We start with a nanobody that lies against a DUF4873 domain-containing protein from Nocardia, touching it with all three CDR loops and a little framework.

Here is the target: MRQPDADYLGPAVVVLGDREFAVRVRLRGHRQPIDGIYRWYGRVDPDSALDAAAGNRKQRVELRTTEGAANAILGDRDFWGRLRLVGHSAPPYRISTADDLDARMTR

And here is the starting design: QWQLVESGGGLVQAGGSLRLSCTASGFTFSKNHFGWYRQTAGNEREWVAFITSSGSTVYADSVKGRFTISRDNAKNTVYLQMNSLKPEDTAVYYCATAIIRGYYNVRYWGQGTPVTVSS

Predicted complex (target, then binder):
């Protein structure tokens, strides 16, 4: 059963160009009803090295976790300085079973 | 075939220190990431620390400033230096790695090394 506040919470590696950053991430996703595409998003816990490397523009990154890897867009800081991650299709974590996906679609 | 062997656990007084080691074999150590996890009875494993192949590190909030993860690629070994130990650090400690293979990850775990911190 998926936790209500995260589908993945734990360590990850953000790959930006040829640089790697060890971070903690909180990720969530859902399948969009209109196009059927799984979309996922989340936040990186504050990290000064990644924050400096990201600068003030969105960055194309690869996000690797202990459960998988996926491409993402890194950018858009919140009030607490946490960078946003956005991706779609195959997320960098294991997706719930078909029953769980069906339940999420009807919620 | 990957093998991970933890060592260095034991009994220590609160405020003390221990250094855990994780020796790995059967793989290309220098290109892999490693993590330390811990488990108390009746609970799921809790992530503690993580180190990338390039040496970048991240820690759980409960251990920041007290624990240091490091690696020695020449010795195929990952370390966890644990300082200022507290009774709540009592757990079985596991090292782990992941290899990304196409669509799915494969994770490897050691057998664990128990740590007891007495007050």
């Amino acid at each position: 059963m998926r936790q209500p506040d995260a589908d993945y919470l734990g360590p990850a590696v953000v790959v930006l160009g040829d640089r790697e950053f060890a971070v903690r991430v909180r990720l969530r996703g859902h399948r969009q009803p209109i196009d059927g595409i799984y979309r996922w998003y989340g936040r990186v816990d504050p990290d000064s090295a990644l924050d400096a490397a990201a600068g003030n523009r969105k960055q194309r990154v690869e996000l690797r976790t202990t459960e998988g890897a996926a491409n993402a867009i890194l950018g858009d800081r919140d009030f607490w300085g946490r960078l946003r991650l956005v991706g779609h299709s195959a997320p960098p974590y294991r997706i719930s079973t078909a029953d769980d996906l069906d339940a999420r679609m009807t919620r | 075939q990957w093998q991970l062997v933890e060592s260095g656990g034991g009994l220590v007084q609160a405020g003390g220190s221990l250094r855990l080691s994780c020796t790995a074999s059967g793989f290309t150590f220098s290109k892999n990431h490693f993590g330390w996890y811990r488990q108390t009875a009746g609970n799921e494993r809790e992530w503690v620390a993580f180190i990338t192949s390039s040496g970048s590190t991240v820690y759980a909030d409960s251990v920041k400033g007290r624990f240091t993860i490091s690696r020695d690629n020449a010795k195929n070994t990952v370390y966890l230096q644990m300082n200022s130990l507290k009774p709540e650090d009592t757990a079985v400690y596991y090292c782990a790695t992941a290899i990304i293979r196409g669509y799915y990850n494969v994770r490897y775990w050691g057998q664990g090394t128990p740590v007891t911190v007495s007050s």

Numbering runs sequentially along each chain, with no antibody scheme. All the structures and binding effects here are predictions, not experimental findings.

The binder's Trp47, Phe50, Thr52 and Val58 cover a patch of target strands comprising Pro11, Val13 and Ala22 through Arg24. Its Ser56 hydrogen-bonds to the backbone of target Ala22, while His33, in CDR1, rests on target Val13. In CDR3, Ile100 leans on target Arg64, and Asn105 hydrogen-bonds to the backbone of target Thr65 and Thr66. Each round makes replacements in the incumbent, the best design so far.

With p.Tyr104Arg introduced, the binder's predicted affinity falls. This CDR3 tyrosine has no steady partner on the target, and the variant cannot be placed reliably, so the contacts do not explain the loss. The starting design stays.

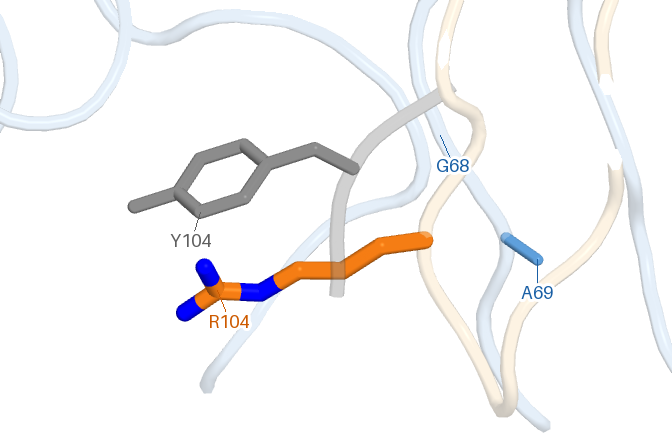
The p.Tyr104Arg site near target Gly68 and Ala69, with the old side chain gray, the new one orange and target residues blue. Dashes in these pictures mark polar contacts in a single prediction; a bond that most other predictions lack is treated as absent in the text.

Modeled binding strength for the variant combining p.Phe50Trp, p.Val58Ala and p.Ala98Ser seems far lower than for the incumbent. In CDR2, we enlarge the ring over target Pro11 and Val13 and trim the side chain over target Ala22 through Arg24. In CDR3, we add a hydroxyl near target Thr66. The hydrophobic fit may suffer, but no clear arrangement emerges and we cannot apportion blame.

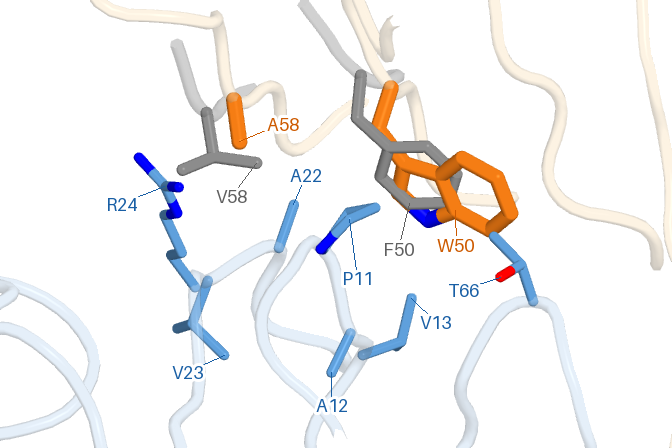
Here are p.Phe50Trp and p.Val58Ala, with target Pro11, Val13 and Ala22 through Arg24.

After p.Ser56Tyr, p.Ile100Glu and p.Tyr103Asn, computed affinity is far lower. The small serine that bonds to target Ala22 becomes a bulky ring, the isoleucine against target Arg64 becomes an acid, and a tyrosine grazing target Ala90 shrinks. You might expect glutamate to pair with that arginine, but we have no dependable structure to show it, or to identify the culprit.

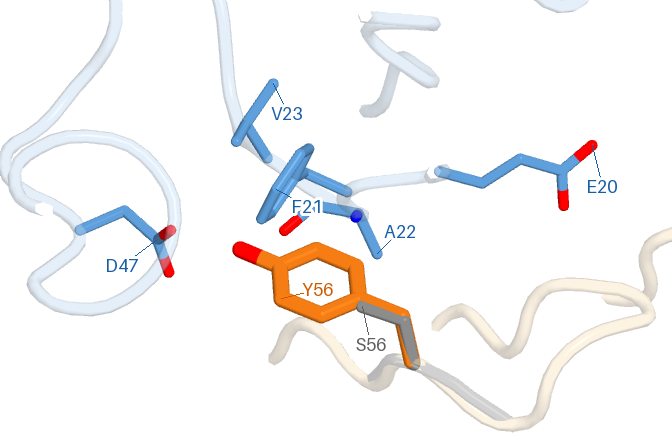
This is p.Ser56Tyr beside target Glu20 through Val23.

This round models p.Val58Trp, and it appears to impair binding severely. Valine lies against target Ala22, Val23 and Arg24, whereas the tryptophan variant finds no convincing placement. A reasonable inference is that an indole is too large for this spot on the strand.

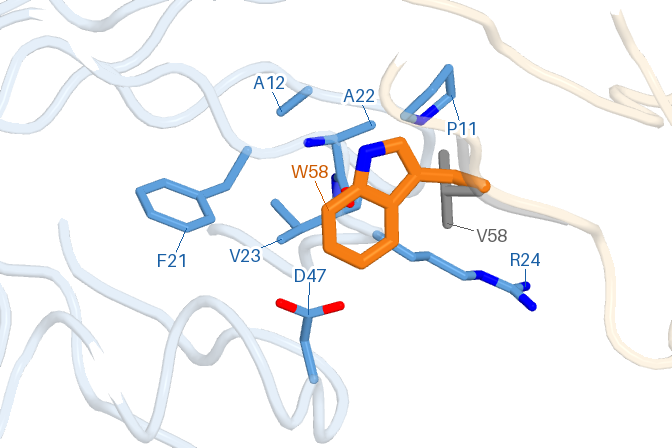
We see p.Val58Trp with target Pro11 and Ala22 through Arg24.

The binder with p.Asn105Arg is predicted to underperform the incumbent. Asparagine's short amide bonds to the target backbone at Thr65 and Thr66 while lying along Thr66 through Gly68. Where arginine would sit is uncertain, but it is probably too long to reproduce that geometry.

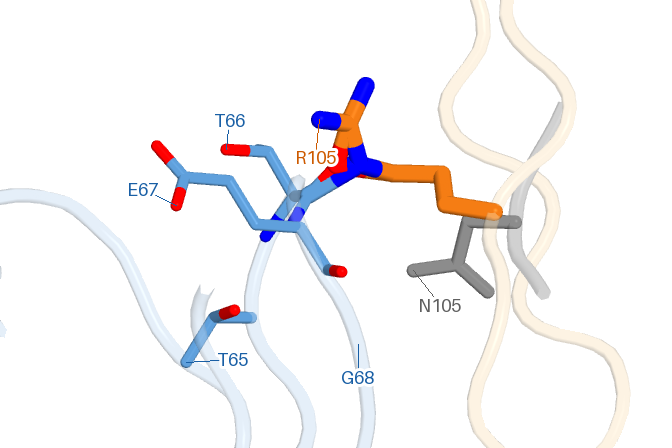
The p.Asn105Arg site appears beside target Thr65 through Gly68.

With p.Asn105Val introduced, predicted affinity falls sharply. Valine is close to asparagine in size, but its side chain cannot hydrogen-bond to the target backbone. The complex is poorly defined, though the result suggests that compactness alone is insufficient here.

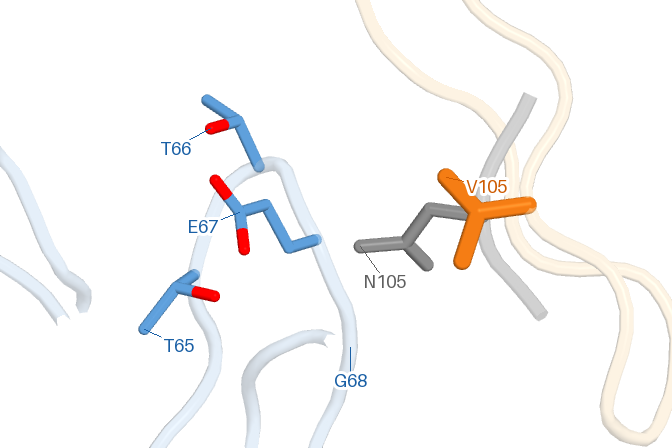
Here is p.Asn105Val against target Thr65 through Gly68.

Computed binding strength for the p.Thr57Ile variant seems lower than for the incumbent. This CDR2 threonine only brushes target Ala22, and the isoleucine variant has no trustworthy placement, so the contacts leave the loss unexplained.

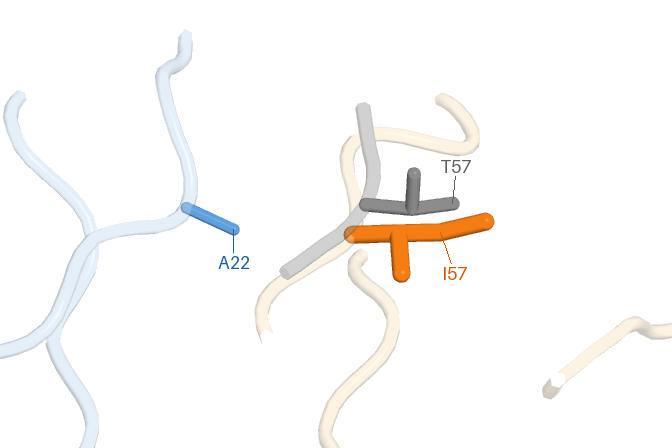
This view shows p.Thr57Ile and target Ala22.

After p.Phe50Gln, p.Ala98Arg and p.Asn105Glu, expected affinity is far lower. The binder gives up its ring over target Pro11 and Val13, adds a long cation near target Thr66, and trades a backbone-binding amide for a carboxylate that cannot donate hydrogen bonds. Any of these could contribute, and the binding geometry is unresolved. Our incumbent is still the starting design.

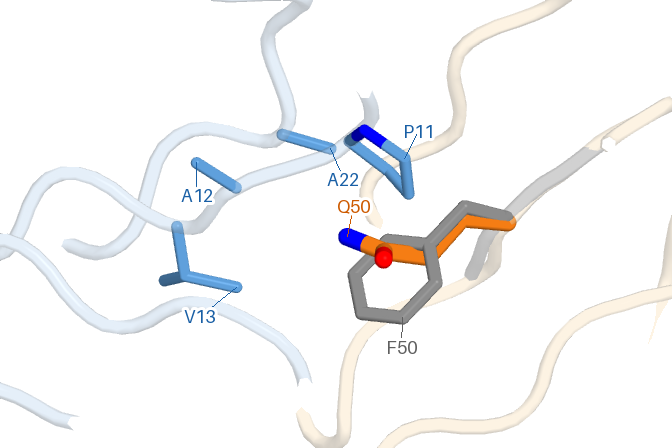
We see p.Phe50Gln with target Pro11, Ala12, Val13 and Ala22.

What we model next is p.Ile100Arg, and it appears to enhance binding greatly. Isoleucine's contact with target Arg64 goes, and the arginine merely skims target Gly68 and Ala69. The gains lie elsewhere: binder Tyr104 settles against target Arg94, and binder Asn105 makes a backbone-to-backbone hydrogen bond with target Glu67. The benefit may therefore be indirect, through a better-seated CDR3. We carry Arg100 forward.

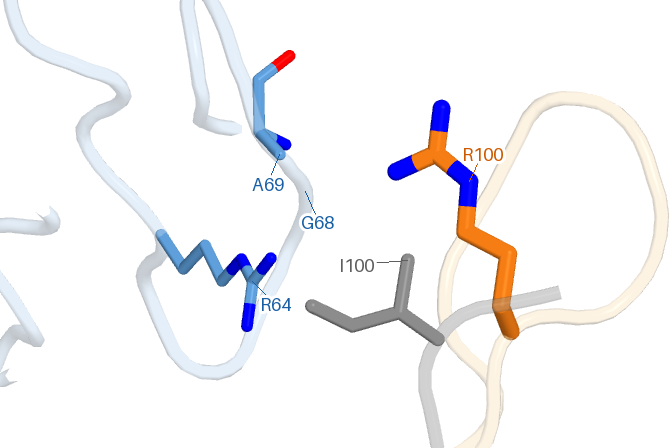
The p.Ile100Arg site appears with target Arg64, Gly68 and Ala69.

The binder with p.Asn105Met is predicted to underperform this new incumbent by a wide margin. Methionine lies along target Thr66 through Gly68, but asparagine's hydrogen bonds disappear, and binder Tyr104 leaves target Arg94. Binder Arg100 and Arg107 gain salt bridges to target Glu62 and Glu67, respectively, although Arg100 also nears the like-charged target Arg64. Those bridges apparently cannot repay what is lost.

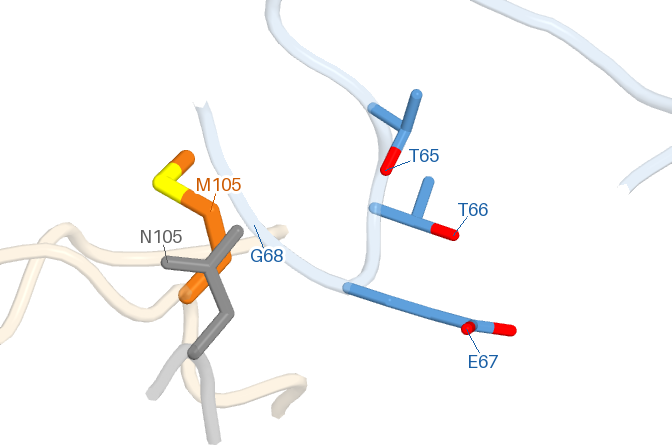
Here is p.Asn105Met beside target Thr65 through Gly68.

With p.Tyr104Arg introduced, now alongside Arg100, modeled affinity falls steeply. A ring resting on target Arg94 becomes a positive charge close to it. Binder Ala98 also loses its packing against target Thr66, and binder Asn105 its hydrogen bond there. Repulsion plausibly unsettles the loop in this setting.

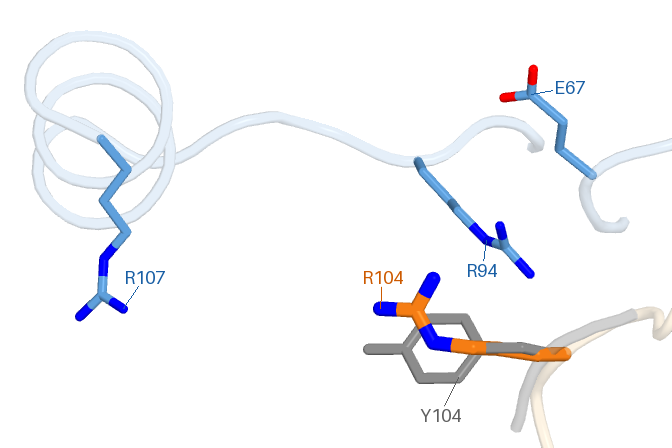
This is p.Tyr104Arg with the target's Glu67, Arg94 and Arg107.

Predicted binding strength for the p.Val58Ala variant seems far lower than for the incumbent. Alanine lacks the methyl branches with which valine covers target Ala22 and Val23, and no well-defined complex results. Since tryptophan also fares badly, the position seems to need an intermediate size.

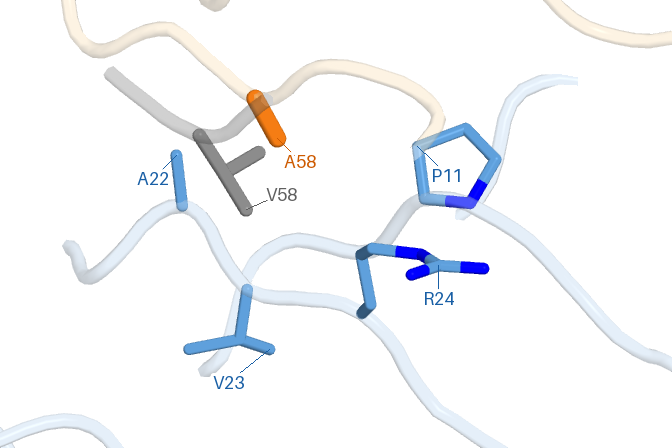
We see p.Val58Ala with target Pro11 and Ala22 through Arg24.

After p.His33Tyr, computed affinity is higher. Tyrosine keeps histidine's contact with target Val13 and reaches target Glu20 and Arg64, packing against and hydrogen-bonding to both. A ring tipped with a hydroxyl seems well suited to a hydrophobic spot with charged neighbors. This variant becomes the incumbent.

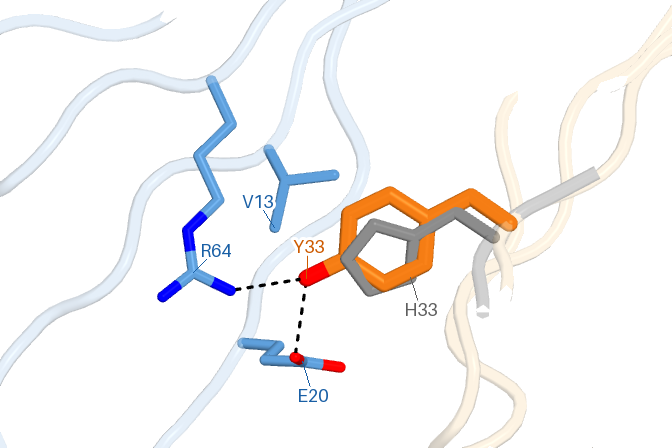
The p.His33Tyr site appears with target Val13, Glu20 and Arg64.

Now we model p.Tyr104Arg, p.Asn105Met and p.Arg107Leu together, and they appear to leave binding about the same. Binder Arg104 sits near the target's own Arg94 and Arg104, but replaces tyrosine's hydrogen bond to target Asp100 with a salt bridge. Binder Met105 loses the bonds to target Thr65, Thr66 and Arg94 while keeping the backbone pairing with Glu67. Binder Leu107 rests on target Thr66, which arginine only grazed, and binder Tyr103 gains a backbone bond to target Ala69. Such gains may offset two replacements that were each costly alone, though the background now also includes Tyr33. We keep the incumbent.

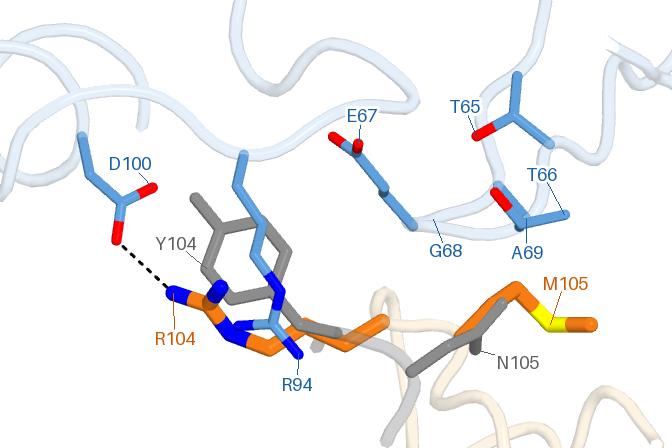
Here are p.Asn105Met and p.Tyr104Arg, with target Thr65 through Ala69, Arg94 and Asp100.

The binder with p.Ala98Leu, p.Tyr103Asn and p.Arg107Leu is predicted to outbind the incumbent. Both leucines press against target Thr66, whose methyl group offers a nonpolar surface, while Asn103 gives up tyrosine's contact with target Ala90. Binder Asn105 shifts a hydrogen bond from the backbone of target Thr66 to Gly68, and binder Thr52 gains packing against target Glu20. Against that, binder Phe50 leaves target Val13, and binder Tyr104 loses its bond to target Asp100. We carry all three replacements forward, though this round cannot divide the credit.

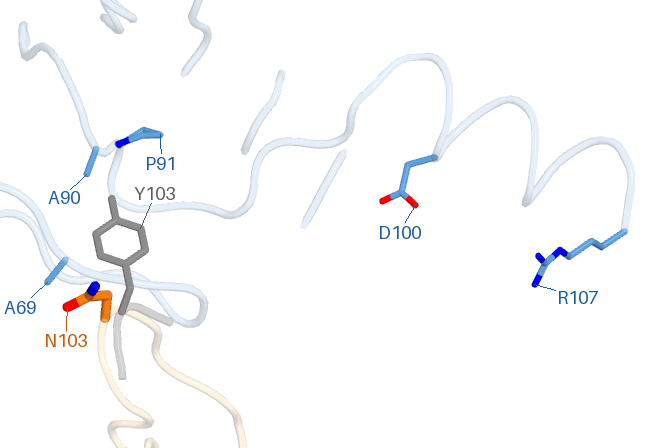
This view shows p.Tyr103Asn with target Ala69, Ala90, Pro91 and Asp100.

With p.Leu98Ala introduced, expected affinity falls. Alanine scarcely reaches target Thr66. Binder Asn105 loses its bond to target Gly68, and binder Thr52 its packing against target Glu20, although some earlier contacts return. This reversal isolates a contribution from Leu98, probably through filling the space beside that threonine, and the leucine stays.

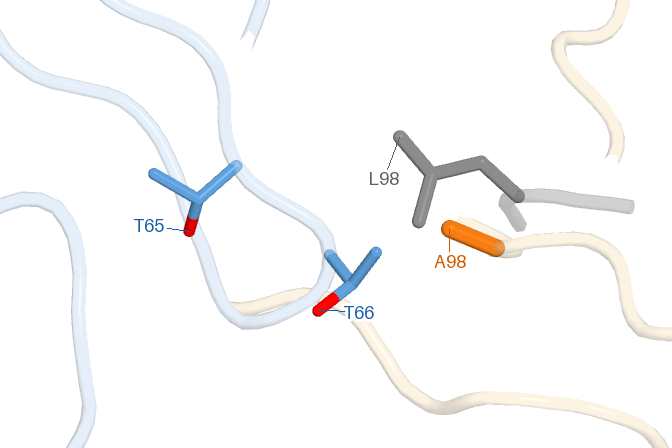
We see p.Leu98Ala beside target Thr65 and Thr66.

Modeled binding strength for the p.Tyr33His variant seems far lower than for the incumbent. Histidine still touches target Val13 but no longer engages Glu20 or Arg64, and binder Thr52 and Ser54 lose their hydrogen bonds to target Glu20 as well. Tyr33, which we retain, may help hold that glutamate where CDR2 can reach it.

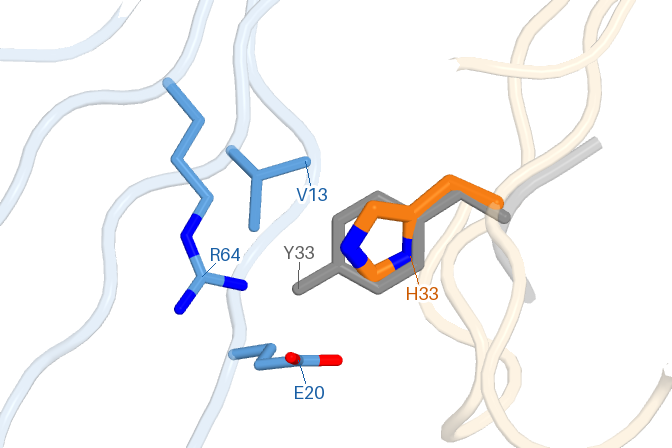
Here is p.Tyr33His with target Val13, Glu20 and Arg64.

After p.Phe50Tyr, predicted affinity is far lower. We add only a hydroxyl to the ring lying on target Pro11, yet the binder can no longer be positioned with confidence. Perhaps that hydroxyl crowds the interface or is buried without a partner. Phenylalanine stays.

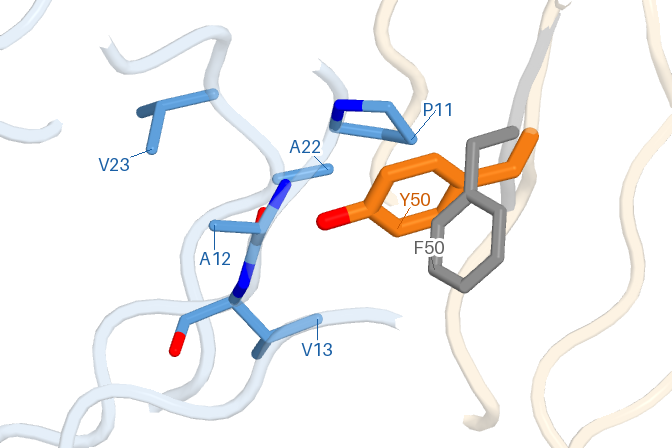
The p.Phe50Tyr site appears with target Pro11, Val13, Ala22 and Val23.

The best design overall, then, carries p.His33Tyr, p.Ala98Leu, p.Ile100Arg, p.Tyr103Asn and p.Arg107Leu. It is predicted to bind far better than the start, with a confidently modeled interface.

Here is its sequence: QWQLVESGGGLVQAGGSLRLSCTASGFTFSKNYFGWYRQTAGNEREWVAFITSSGSTVYADSVKGRFTISRDNAKNTVYLQMNSLKPEDTAVYYCATLIRRGNYNVLYWGQGTPVTVSS

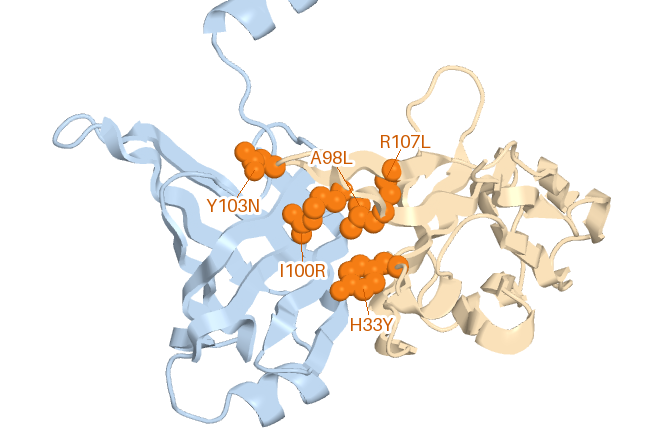
The whole final complex has the target in pale blue and the binder in pale orange, with side chains that differ from the start as orange spheres.

So what does this target want? Over its Pro11 and Ala22 through Arg24, the predictions favor a closely fitted hydrophobic surface from binder Trp47, Phe50 and Val58. Around target Glu20, they favor hydroxyls, from binder Tyr33, Thr52, Ser53 and Ser54. In CDR3, they favor Asn105 to hydrogen-bond with the target backbone, Tyr104 against target Arg94, and Leu98 against target Thr66, where Leu107 also fits but is never tested alone. Binder Arg100 is strongly favored despite making little direct contact.

The predictions argue against tyrosine at binder position 50, a much larger or smaller side chain at 58, and a return to histidine at 33. They also discourage replacing Asn105 or putting arginine at binder position 104 without compensating changes nearby.